# Remodelling a two-helix minibinder against a PadR family regulator

A single tryptophan gives this site its character: a broad aromatic side chain on a target helix, with alanines and a methionine close by and a valine from another helix within reach of the same binder residues. The target is a PadR family transcriptional regulator from Arthrobacter, possibly one domain of it; proteins of this family typically bind DNA through a winged-helix domain. All structures and binding outcomes in this document are computed, not measured in any experiment.

Target sequence: MARDLTVEGVVRSALPIAILAALKPQATHGYALIELLSTQGFSDVKGGTLYPILARLEQQGLVRSAWDHSQSGPGRKMFTTTTEGDRLVDAATKAWQDMGQTLKNLSTLGVVQS

Starting binder sequence: SDEEEEAFRAFLRALINFFDALLDYADIEDPEEFDRIIKRAFRRARRALIRYLIAIRRSRRSS

Co-folded model of the target and the binder:
Amino acid sequence: MARDLTVEGVVRSALPIAILAALKPQATHGYALIELLSTQGFSDVKGGTLYPILARLEQQGLVRSAWDHSQSGPGRKMFTTTTEGDRLVDAATKAWQDMGQTLKNLSTLGVVQS
Amino acid sequence: SDEEEEAFRAFLRALINFFDALLDYADIEDPEEFDRIIKRAFRRARRALIRYLIAIRRSRRSS
Repeated sequence: MARDLTVEGVVRSALPIAILAALKPQATHGYALIELLSTQGFSDVKGGTLYPILARLEQQGLVRSAWDHSQSGPGRKMFTTTTEGDRLVDAATKAWQDMGQTLKNLSTLGVVQS
Repeated sequence: SDEEEEAFRAFLRALINFFDALLDYADIEDPEEFDRIIKRAFRRARRALIRYLIAIRRSRRSS
């Protein structure tokens, strides 16, 4: 695995965390997850990318899955975060809030000027 | 400039390291230890961003 030092490489590293964040509010099936990620700028994420990541997250105890048979017809697999998965999302959220505060502080101190 | 490019790559590396750390240390059960590790990785990314912004300013004004 060669991860280039590019914006795309950062996006690939962020993708498992984005998936966890998208799952945290409620249980979600794979198709809805792909659509949600697309609206947030992850437009190249398809089932071939999504499901291997979900499997790895489940192996790590960050995601769990269950079959939902509440509709007629075949059930569908639903995904949700675990307590450990929620912890990761909370840590990432706190970090990025701090980054935003840093940018505010810099804009008032004139560190970056023409 | 070479300085600007080096600082940008250092920032991208620090970001990748931050996201990887969230997953790499997910199995640490002590919340205080986990938080300390993640905060350190994030502070490195924030420091790298600041250095990159400074490098941009110097590059654009040193022509």

The tryptophan is target Trp96. Around it lie target Val10, Ser13, Ala14 and Ile17 on one side and Ala92, Ala95 and Met99 on the other. The site also has charged residues: Arg3, Arg87, Lys94 and Asp98. The binder, a 63-residue minibinder, lays two helices on this surface. Its first helix presents Leu12, Leu15, Ile16, Phe19, Leu22 and Leu23; a loop at Ala26 and Ile28 meets target Arg87; and the second helix follows with Phe34, Phe42, Arg46 and Leu49. This starting binder is the first working design.

## 1. p.Ile54Gln

The first mutant replaces binder Ile54, late in the second helix, with glutamine. By the model it scores level with the working design, which stays as it is. Ile54 makes only a glancing contact with target Val111, and Gln54 makes no lasting one. Elsewhere, binder Phe19 gains packing against target Ile17. Presumably a polar side chain costs little here because the isoleucine contributes so little to begin with.

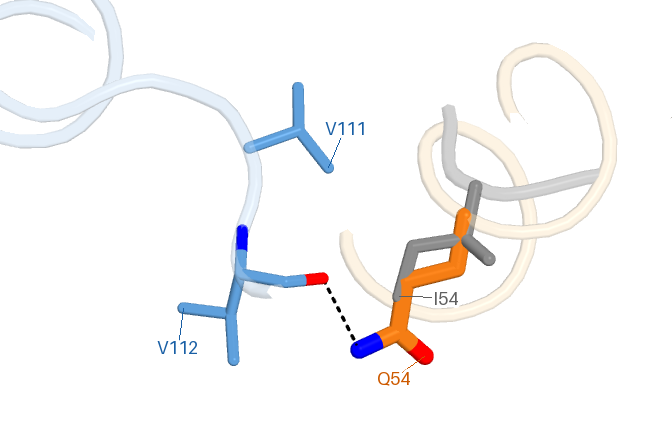
Close-up of p.Ile54Gln, with the old side chain in gray, the new one in orange and target Val111 and Val112 in blue. In every panel, a dashed line is a polar contact in that particular model; the description keeps to bonds found in a majority of the models.

## 2. p.Phe18Tyr

Here the change is at binder Phe18, in the first helix, which becomes tyrosine. The mutant scores below the working design and is not kept. Phe18 packs against target Ala95, whereas Tyr18 leans on target Trp96. Binder Ile16 and Phe42 pick up contacts with target Leu5 and Trp96 respectively, but the loop loses ground: the backbone hydrogen bonds from Ala26 and Ile28 to target Arg87 disappear, as does Ala26's packing on target Leu88. The added hydroxyl probably suits this largely nonpolar patch less well than a plain ring.

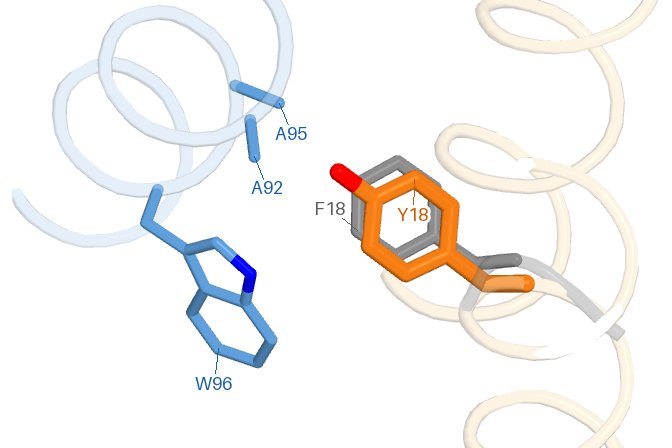
Close-up of p.Phe18Tyr beside target Ala92, Ala95 and Trp96.

## 3. p.Arg46Tyr

Binder Arg46, in the second helix, gives way to tyrosine. By the model this mutant is far less likely to bind, and the working design is unchanged. Arg46 lies against target Met99 and Thr102; Tyr46 keeps only a faint touch on Met99. The backbone hydrogen bond between binder Ile28 and target Arg87 is lost too. One likely factor is the loss of a positive charge in a neighbourhood that includes the acidic target Asp98.

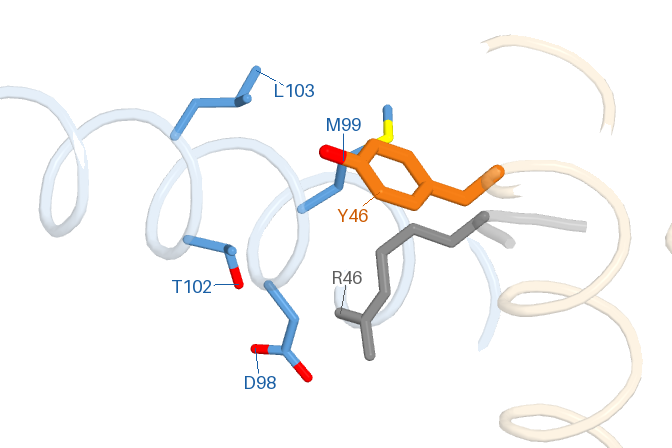
Close-up of p.Arg46Tyr beside target Asp98, Met99, Thr102 and Leu103.

## 4. p.Ala45Val

This mutant enlarges binder Ala45, next door in the second helix, to valine. The change is expected to help, and it enters the working design. Neither side chain has a lasting contact with the target. The differences lie at neighbours: binder Phe19 now packs on target Ile17, and binder Phe42 reaches target Trp96 while letting go of Asp98. Valine's extra bulk may act through the binder's own packing, but the contacts do not establish this.

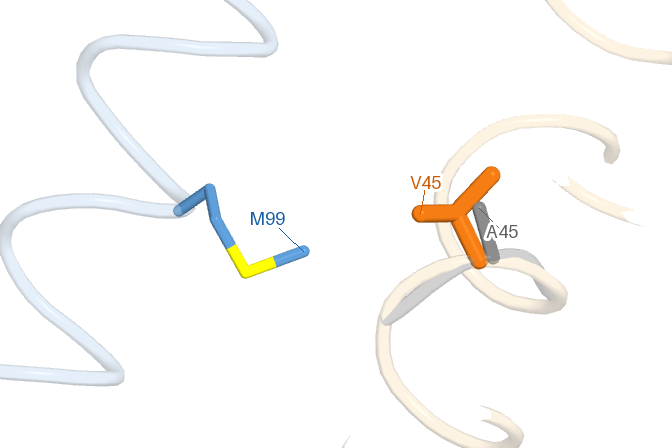
Close-up of p.Ala45Val, with target Met99 drawn.

## 5. p.Arg46Met

Position 46 of the binder changes again, now from arginine to methionine. The mutant scores far below the working design and is set aside. In the current model Arg46 packs on target Met99 alone, while Met46 covers both Met99 and Thr102. More contact therefore comes with a much poorer prediction. As with tyrosine, the missing positive charge is a plausible reason, since methionine offers nothing to attract target Asp98.

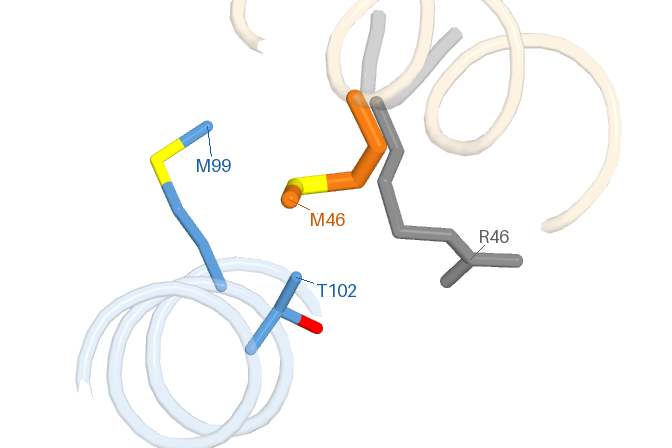
Close-up of p.Arg46Met beside target Met99 and Thr102.

## 6. p.Asp20Glu

Binder Asp20, in the first helix, is lengthened to glutamate. The model expects almost no difference, so the working design keeps its aspartate. Asp20 only grazes target Ser13 at this stage, whereas Glu20 forms a salt bridge with target Arg3. At the same time binder Phe19 loses its packing on target Ile17. The gain in charge pairing may simply be offset by that lost nonpolar contact.

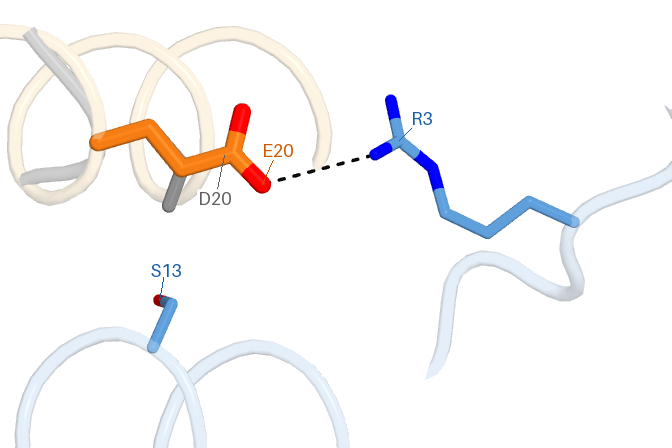
Close-up of p.Asp20Glu beside target Arg3 and Ser13.

## 7. p.Ile54Gln, with Val45 in place

The glutamine change at binder position 54 returns, this time on the design that carries Val45. Once more it scores about even, and it is not carried forward. Neither Ile54 nor Gln54 holds a lasting contact with the target. The one difference noted elsewhere is that binder Lys39 comes close to target Lys94, a pairing of like charges. With so little contact at position 54, insensitivity to polarity is unsurprising.

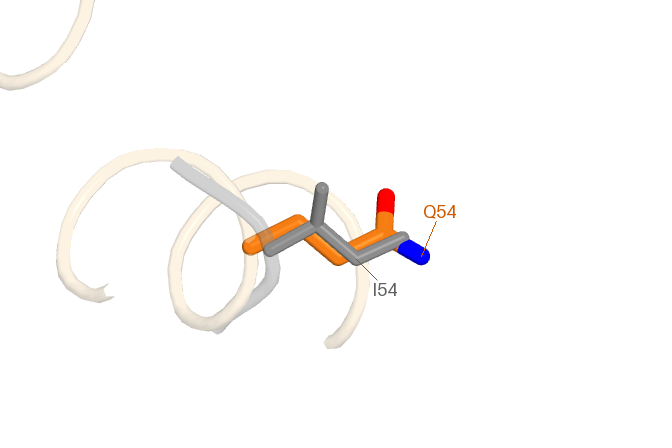
Close-up of p.Ile54Gln on the design with Val45, where no target residue is near enough to be drawn.

## 8. p.Asn17Asp

Binder Asn17, in the first helix, becomes aspartate. The two designs are about equally likely to bind, by the model, and asparagine stays. Neither side chain makes a lasting contact with the target, and no neighbouring contact changes. A new negative charge can be expected to matter little when it finds no settled partner.

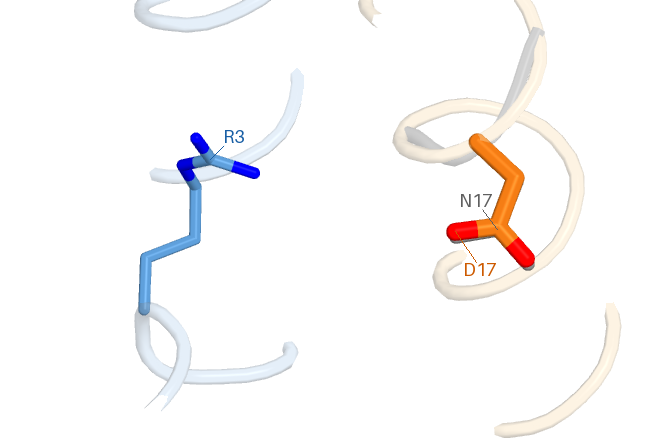
Close-up of p.Asn17Asp, with target Arg3 drawn.

## 9. p.Ile16Asp

Also in the first helix, binder Ile16 is replaced by aspartate. This change is expected to hurt badly, and the working design keeps isoleucine. Ile16 packs on target Arg3, Gly9, Val10 and Ser13. Asp16 gains a salt bridge with Arg3 and a hydrogen bond to Ser13, but gives up the packing on Gly9 and Val10, and binder Phe19 no longer packs on target Ile17. The new polar contacts seemingly do not repay the loss of a nonpolar side chain.

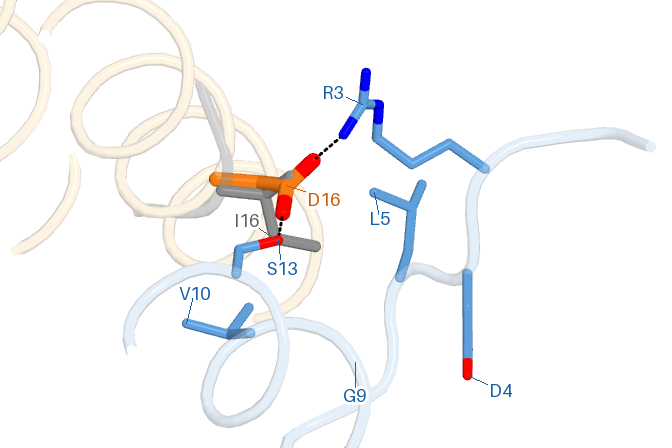
Close-up of p.Ile16Asp beside target Arg3, Asp4, Leu5, Gly9, Val10 and Ser13.

## 10. p.Leu22Ala

Binder Leu22, further along the first helix, is cut back to alanine. The mutant scores far below the working design, which is retained. Leu22 packs on target Ile17 and Leu88, both of which Ala22 can only brush. Binder Leu23 also loses its contact with target Ile17, and binder Phe34 its contact with target Ala91. Alanine is probably too small to cover the nonpolar target residues here.

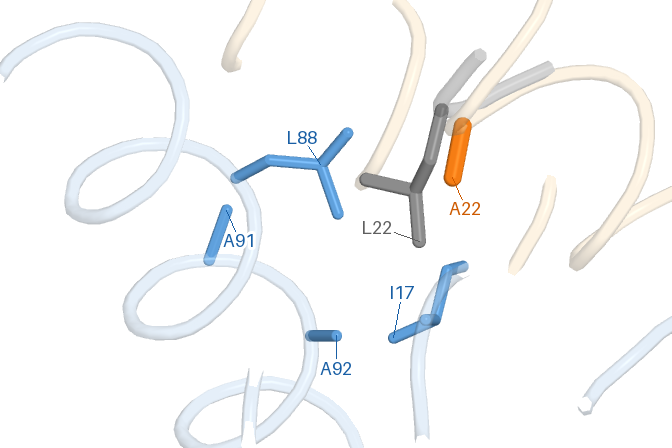
Close-up of p.Leu22Ala beside target Ile17, Leu88, Ala91 and Ala92.

## 11. p.Leu15Ile

In this mutant binder Leu15, a first-helix residue that meets target Trp96, becomes isoleucine. It is more likely to bind than its parent, by the model, so Ile15 joins Val45 in the working design. Both side chains pack on target Val10 and Trp96. The only other gain is at binder Leu22, which now also packs on target Ala92. Isoleucine keeps the nonpolar character and size of leucine, so the contacts leave the improvement largely unexplained.

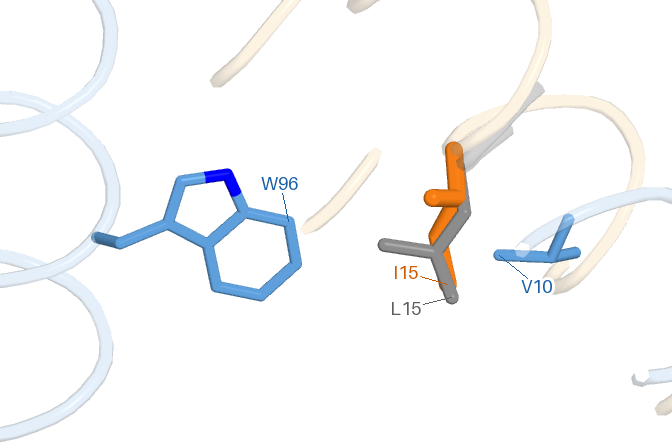
Close-up of p.Leu15Ile beside target Val10 and Trp96.

## 12. p.Arg61Tyr

Near the binder's C-terminus, Arg61 is exchanged for tyrosine. The predicted result is close to a tie, and arginine remains. Neither residue keeps a lasting contact with the target, and nothing shifts elsewhere. Swapping charge for an aromatic ring probably has little effect because the side chain has no settled partner on the target.

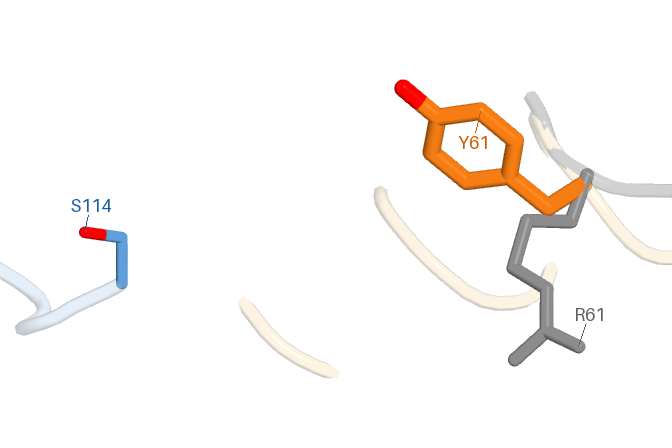
Close-up of p.Arg61Tyr, with target Ser114 drawn.

## 13. p.Arg13Leu

Binder Arg13, early in the first helix, changes to leucine. The mutant scores on a par with the working design, and the arginine is kept. Both side chains pack on target Leu5. Leucine brings a nonpolar match and arginine a long side chain, so either can plausibly cover this spot.

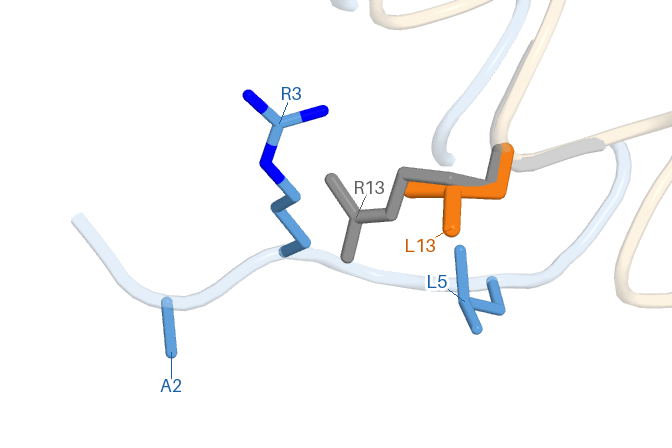
Close-up of p.Arg13Leu beside target Ala2, Arg3 and Leu5.

## 14. p.Leu22Ile

Binder position 22 is altered again, from leucine to isoleucine. This is expected to hurt severely, and Leu22 stays. The side chain's own contacts are the same before and after: target Ile17, Leu88 and Ala92. The losses fall nearby, where the backbone hydrogen bonds from binder Ala26 and Ile28 to target Arg87 vanish and binder Phe34 leaves target Ala91. Since the two residues match in size and polarity, the different branching of isoleucine is the likeliest cause.

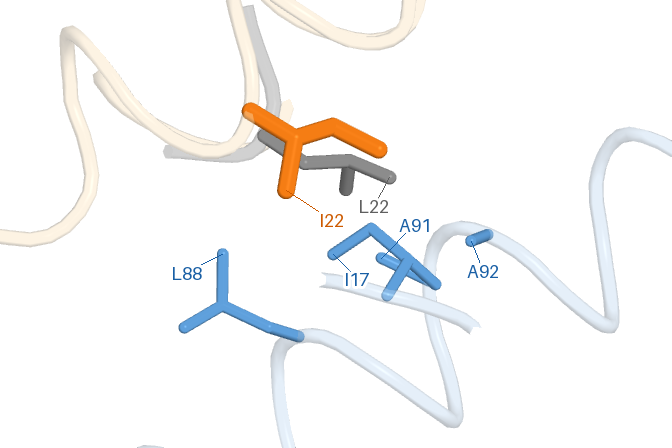
Close-up of p.Leu22Ile beside target Ile17, Leu88, Ala91 and Ala92.

## 15. p.Arg61Ala

Arg61 of the binder is now trimmed to alanine. The prediction barely moves, and the working design is unaltered. As with tyrosine, neither the old nor the new side chain has a lasting target contact. Removing both length and charge seems harmless where neither is being used.

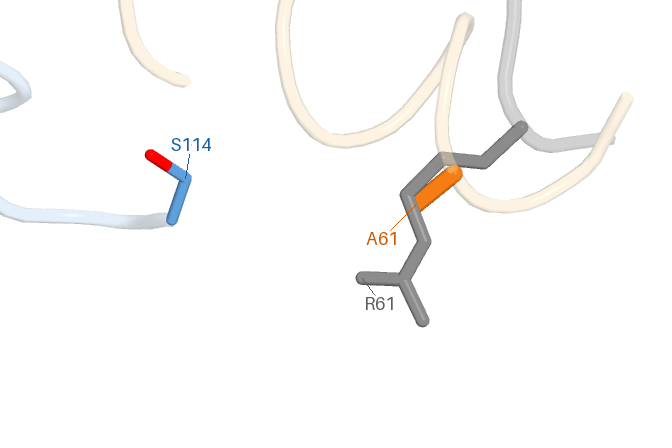
Close-up of p.Arg61Ala, with target Ser114 drawn.

## 16. p.Leu22Lys

Lysine takes the place of binder Leu22. The mutant is far less likely to bind, by the model, and is dropped. Leu22 packs on target Ile17, Leu88 and Ala92; with Lys22 the model cannot place the binder reliably, so no replacement contacts can be read. A positive charge set against those nonpolar target residues is a reasonable explanation.

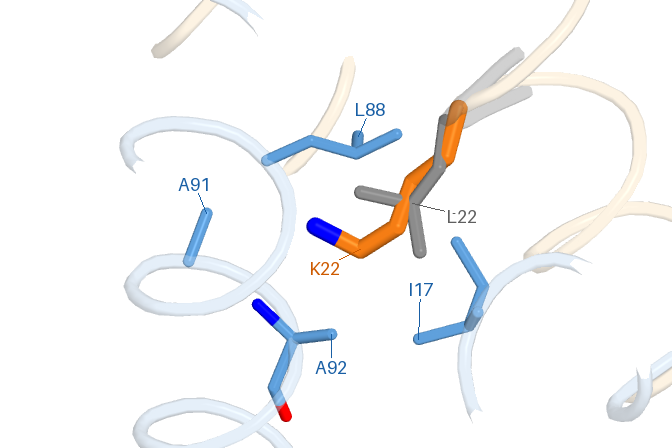
Close-up of p.Leu22Lys beside target Ile17, Leu88, Ala91 and Ala92.

## 17. p.Arg46Lys

At binder position 46, arginine is exchanged for lysine. The mutant scores above its parent and becomes the working design. Arg46 packs only on target Met99. Lys46 packs on Met99 and Thr102, forms a salt bridge with target Asp98 and adds a hydrogen bond to Thr102. The charge pairing probably helps, although arginine is also positive and its model shows no such pairing.

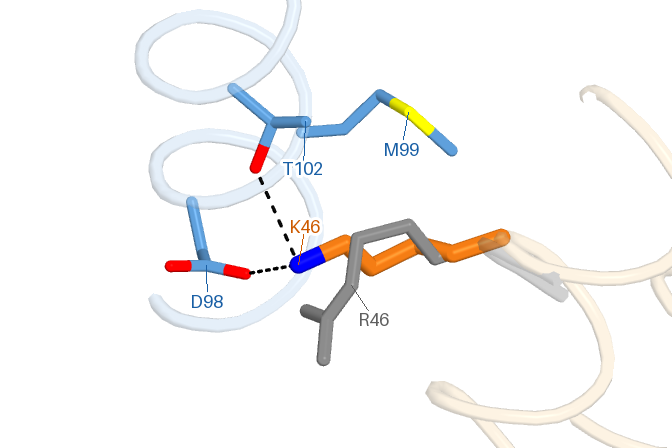
Close-up of p.Arg46Lys beside target Asp98, Met99 and Thr102.

## 18. p.Leu23Trp

Binder Leu23, near the end of the first helix, is enlarged to tryptophan. The change is expected to be strongly harmful, and leucine is retained. Leu23 packs on target Pro16 and Ile17, and its backbone hydrogen-bonds to target Gln60. Trp23 keeps Pro16 and gains Leu57, but loses Ile17 and the backbone bond, while binder Ile16 loses target Gly9. The larger side chain is probably too bulky for this place.

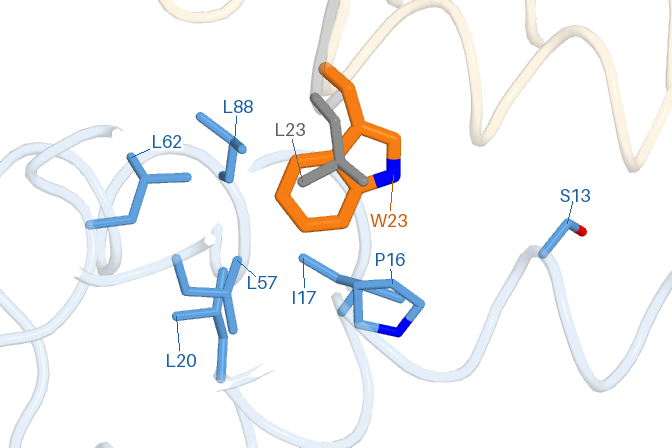
Close-up of p.Leu23Trp beside target Ser13, Pro16, Ile17, Leu20, Leu57, Leu62 and Leu88.

## 19. p.Ala26Tyr

In the loop between the helices, binder Ala26 becomes tyrosine. The mutant scores below the working design and is not adopted. Ala26 packs on target Leu62 and Leu88 and makes a backbone hydrogen bond to target Arg87. Tyr26 keeps all of this and adds packing on Gln60, yet binder Ile28 loses its own backbone bond to Arg87. The bulk of tyrosine may disturb the loop.

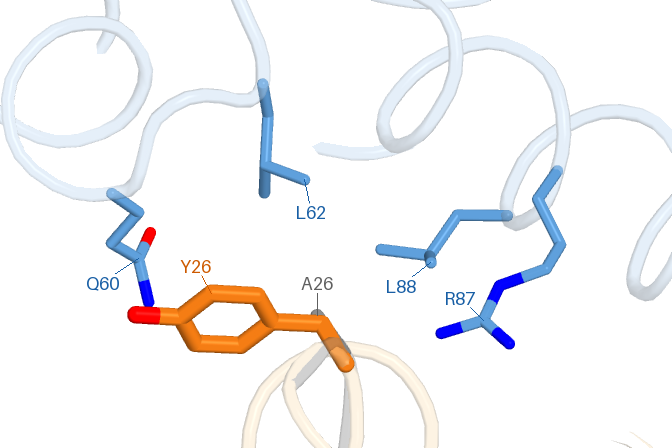
Close-up of p.Ala26Tyr beside target Gln60, Leu62, Arg87 and Leu88.

## The best design

The overall best is the mutant that introduces Lys46, which also carries Ile15 and Val45. By the model it scores far above the starting binder, and its predicted interface is confident.

Best binder sequence: SDEEEEAFRAFLRAIINFFDALLDYADIEDPEEFDRIIKRAFRRVKRALIRYLIAIRRSRRSS

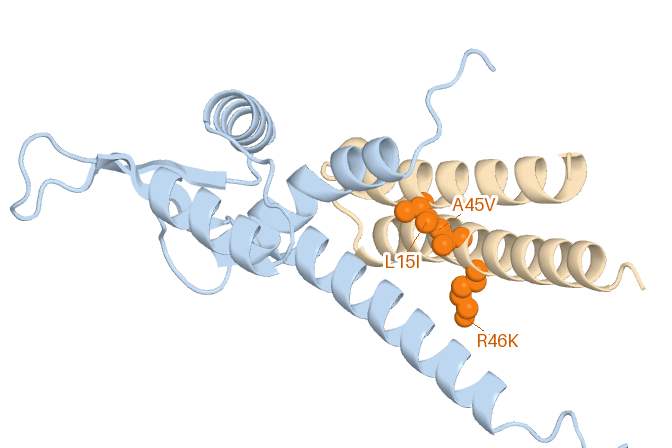
The whole final complex, with the target in pale blue, the binder in pale orange and the side chains that differ from the start as orange spheres.

## What this target wants from a binder

The predictions favor a largely nonpolar first helix laid against target Val10, Ile17, Leu88 and Trp96. Binder position 22 is the most thoroughly tested: leucine is preferred, and alanine, isoleucine and lysine all fare far worse, so size, shape and polarity all appear to count. Position 16 favors isoleucine over an acid, even one that pairs with target Arg3. Position 23 favors leucine over bulky tryptophan, and position 18 favors phenylalanine over tyrosine. At position 15, against Trp96, isoleucine is preferred to leucine, for reasons the contacts leave open.

In the loop, a small alanine at position 26 is favored over tyrosine, and backbone hydrogen bonds to target Arg87 accompany the better designs, though not every poor mutant loses them. In the second helix, position 46 appears to call for a positive charge near target Asp98, with lysine ahead of arginine and both tyrosine and methionine far behind. Valine at position 45 is favored over alanine without a lasting target contact of its own.

Positions 13, 17, 20, 54 and 61 tolerate the few changes tried, so they offer some freedom but no predicted gain so far. What the predictions advise against is polarity or charge within the nonpolar core, oversized side chains at positions 23 and 26, and the assumption that an added contact means better binding: Met46, Asp16 and Tyr26 each gain a contact, and all are predicted to be worse.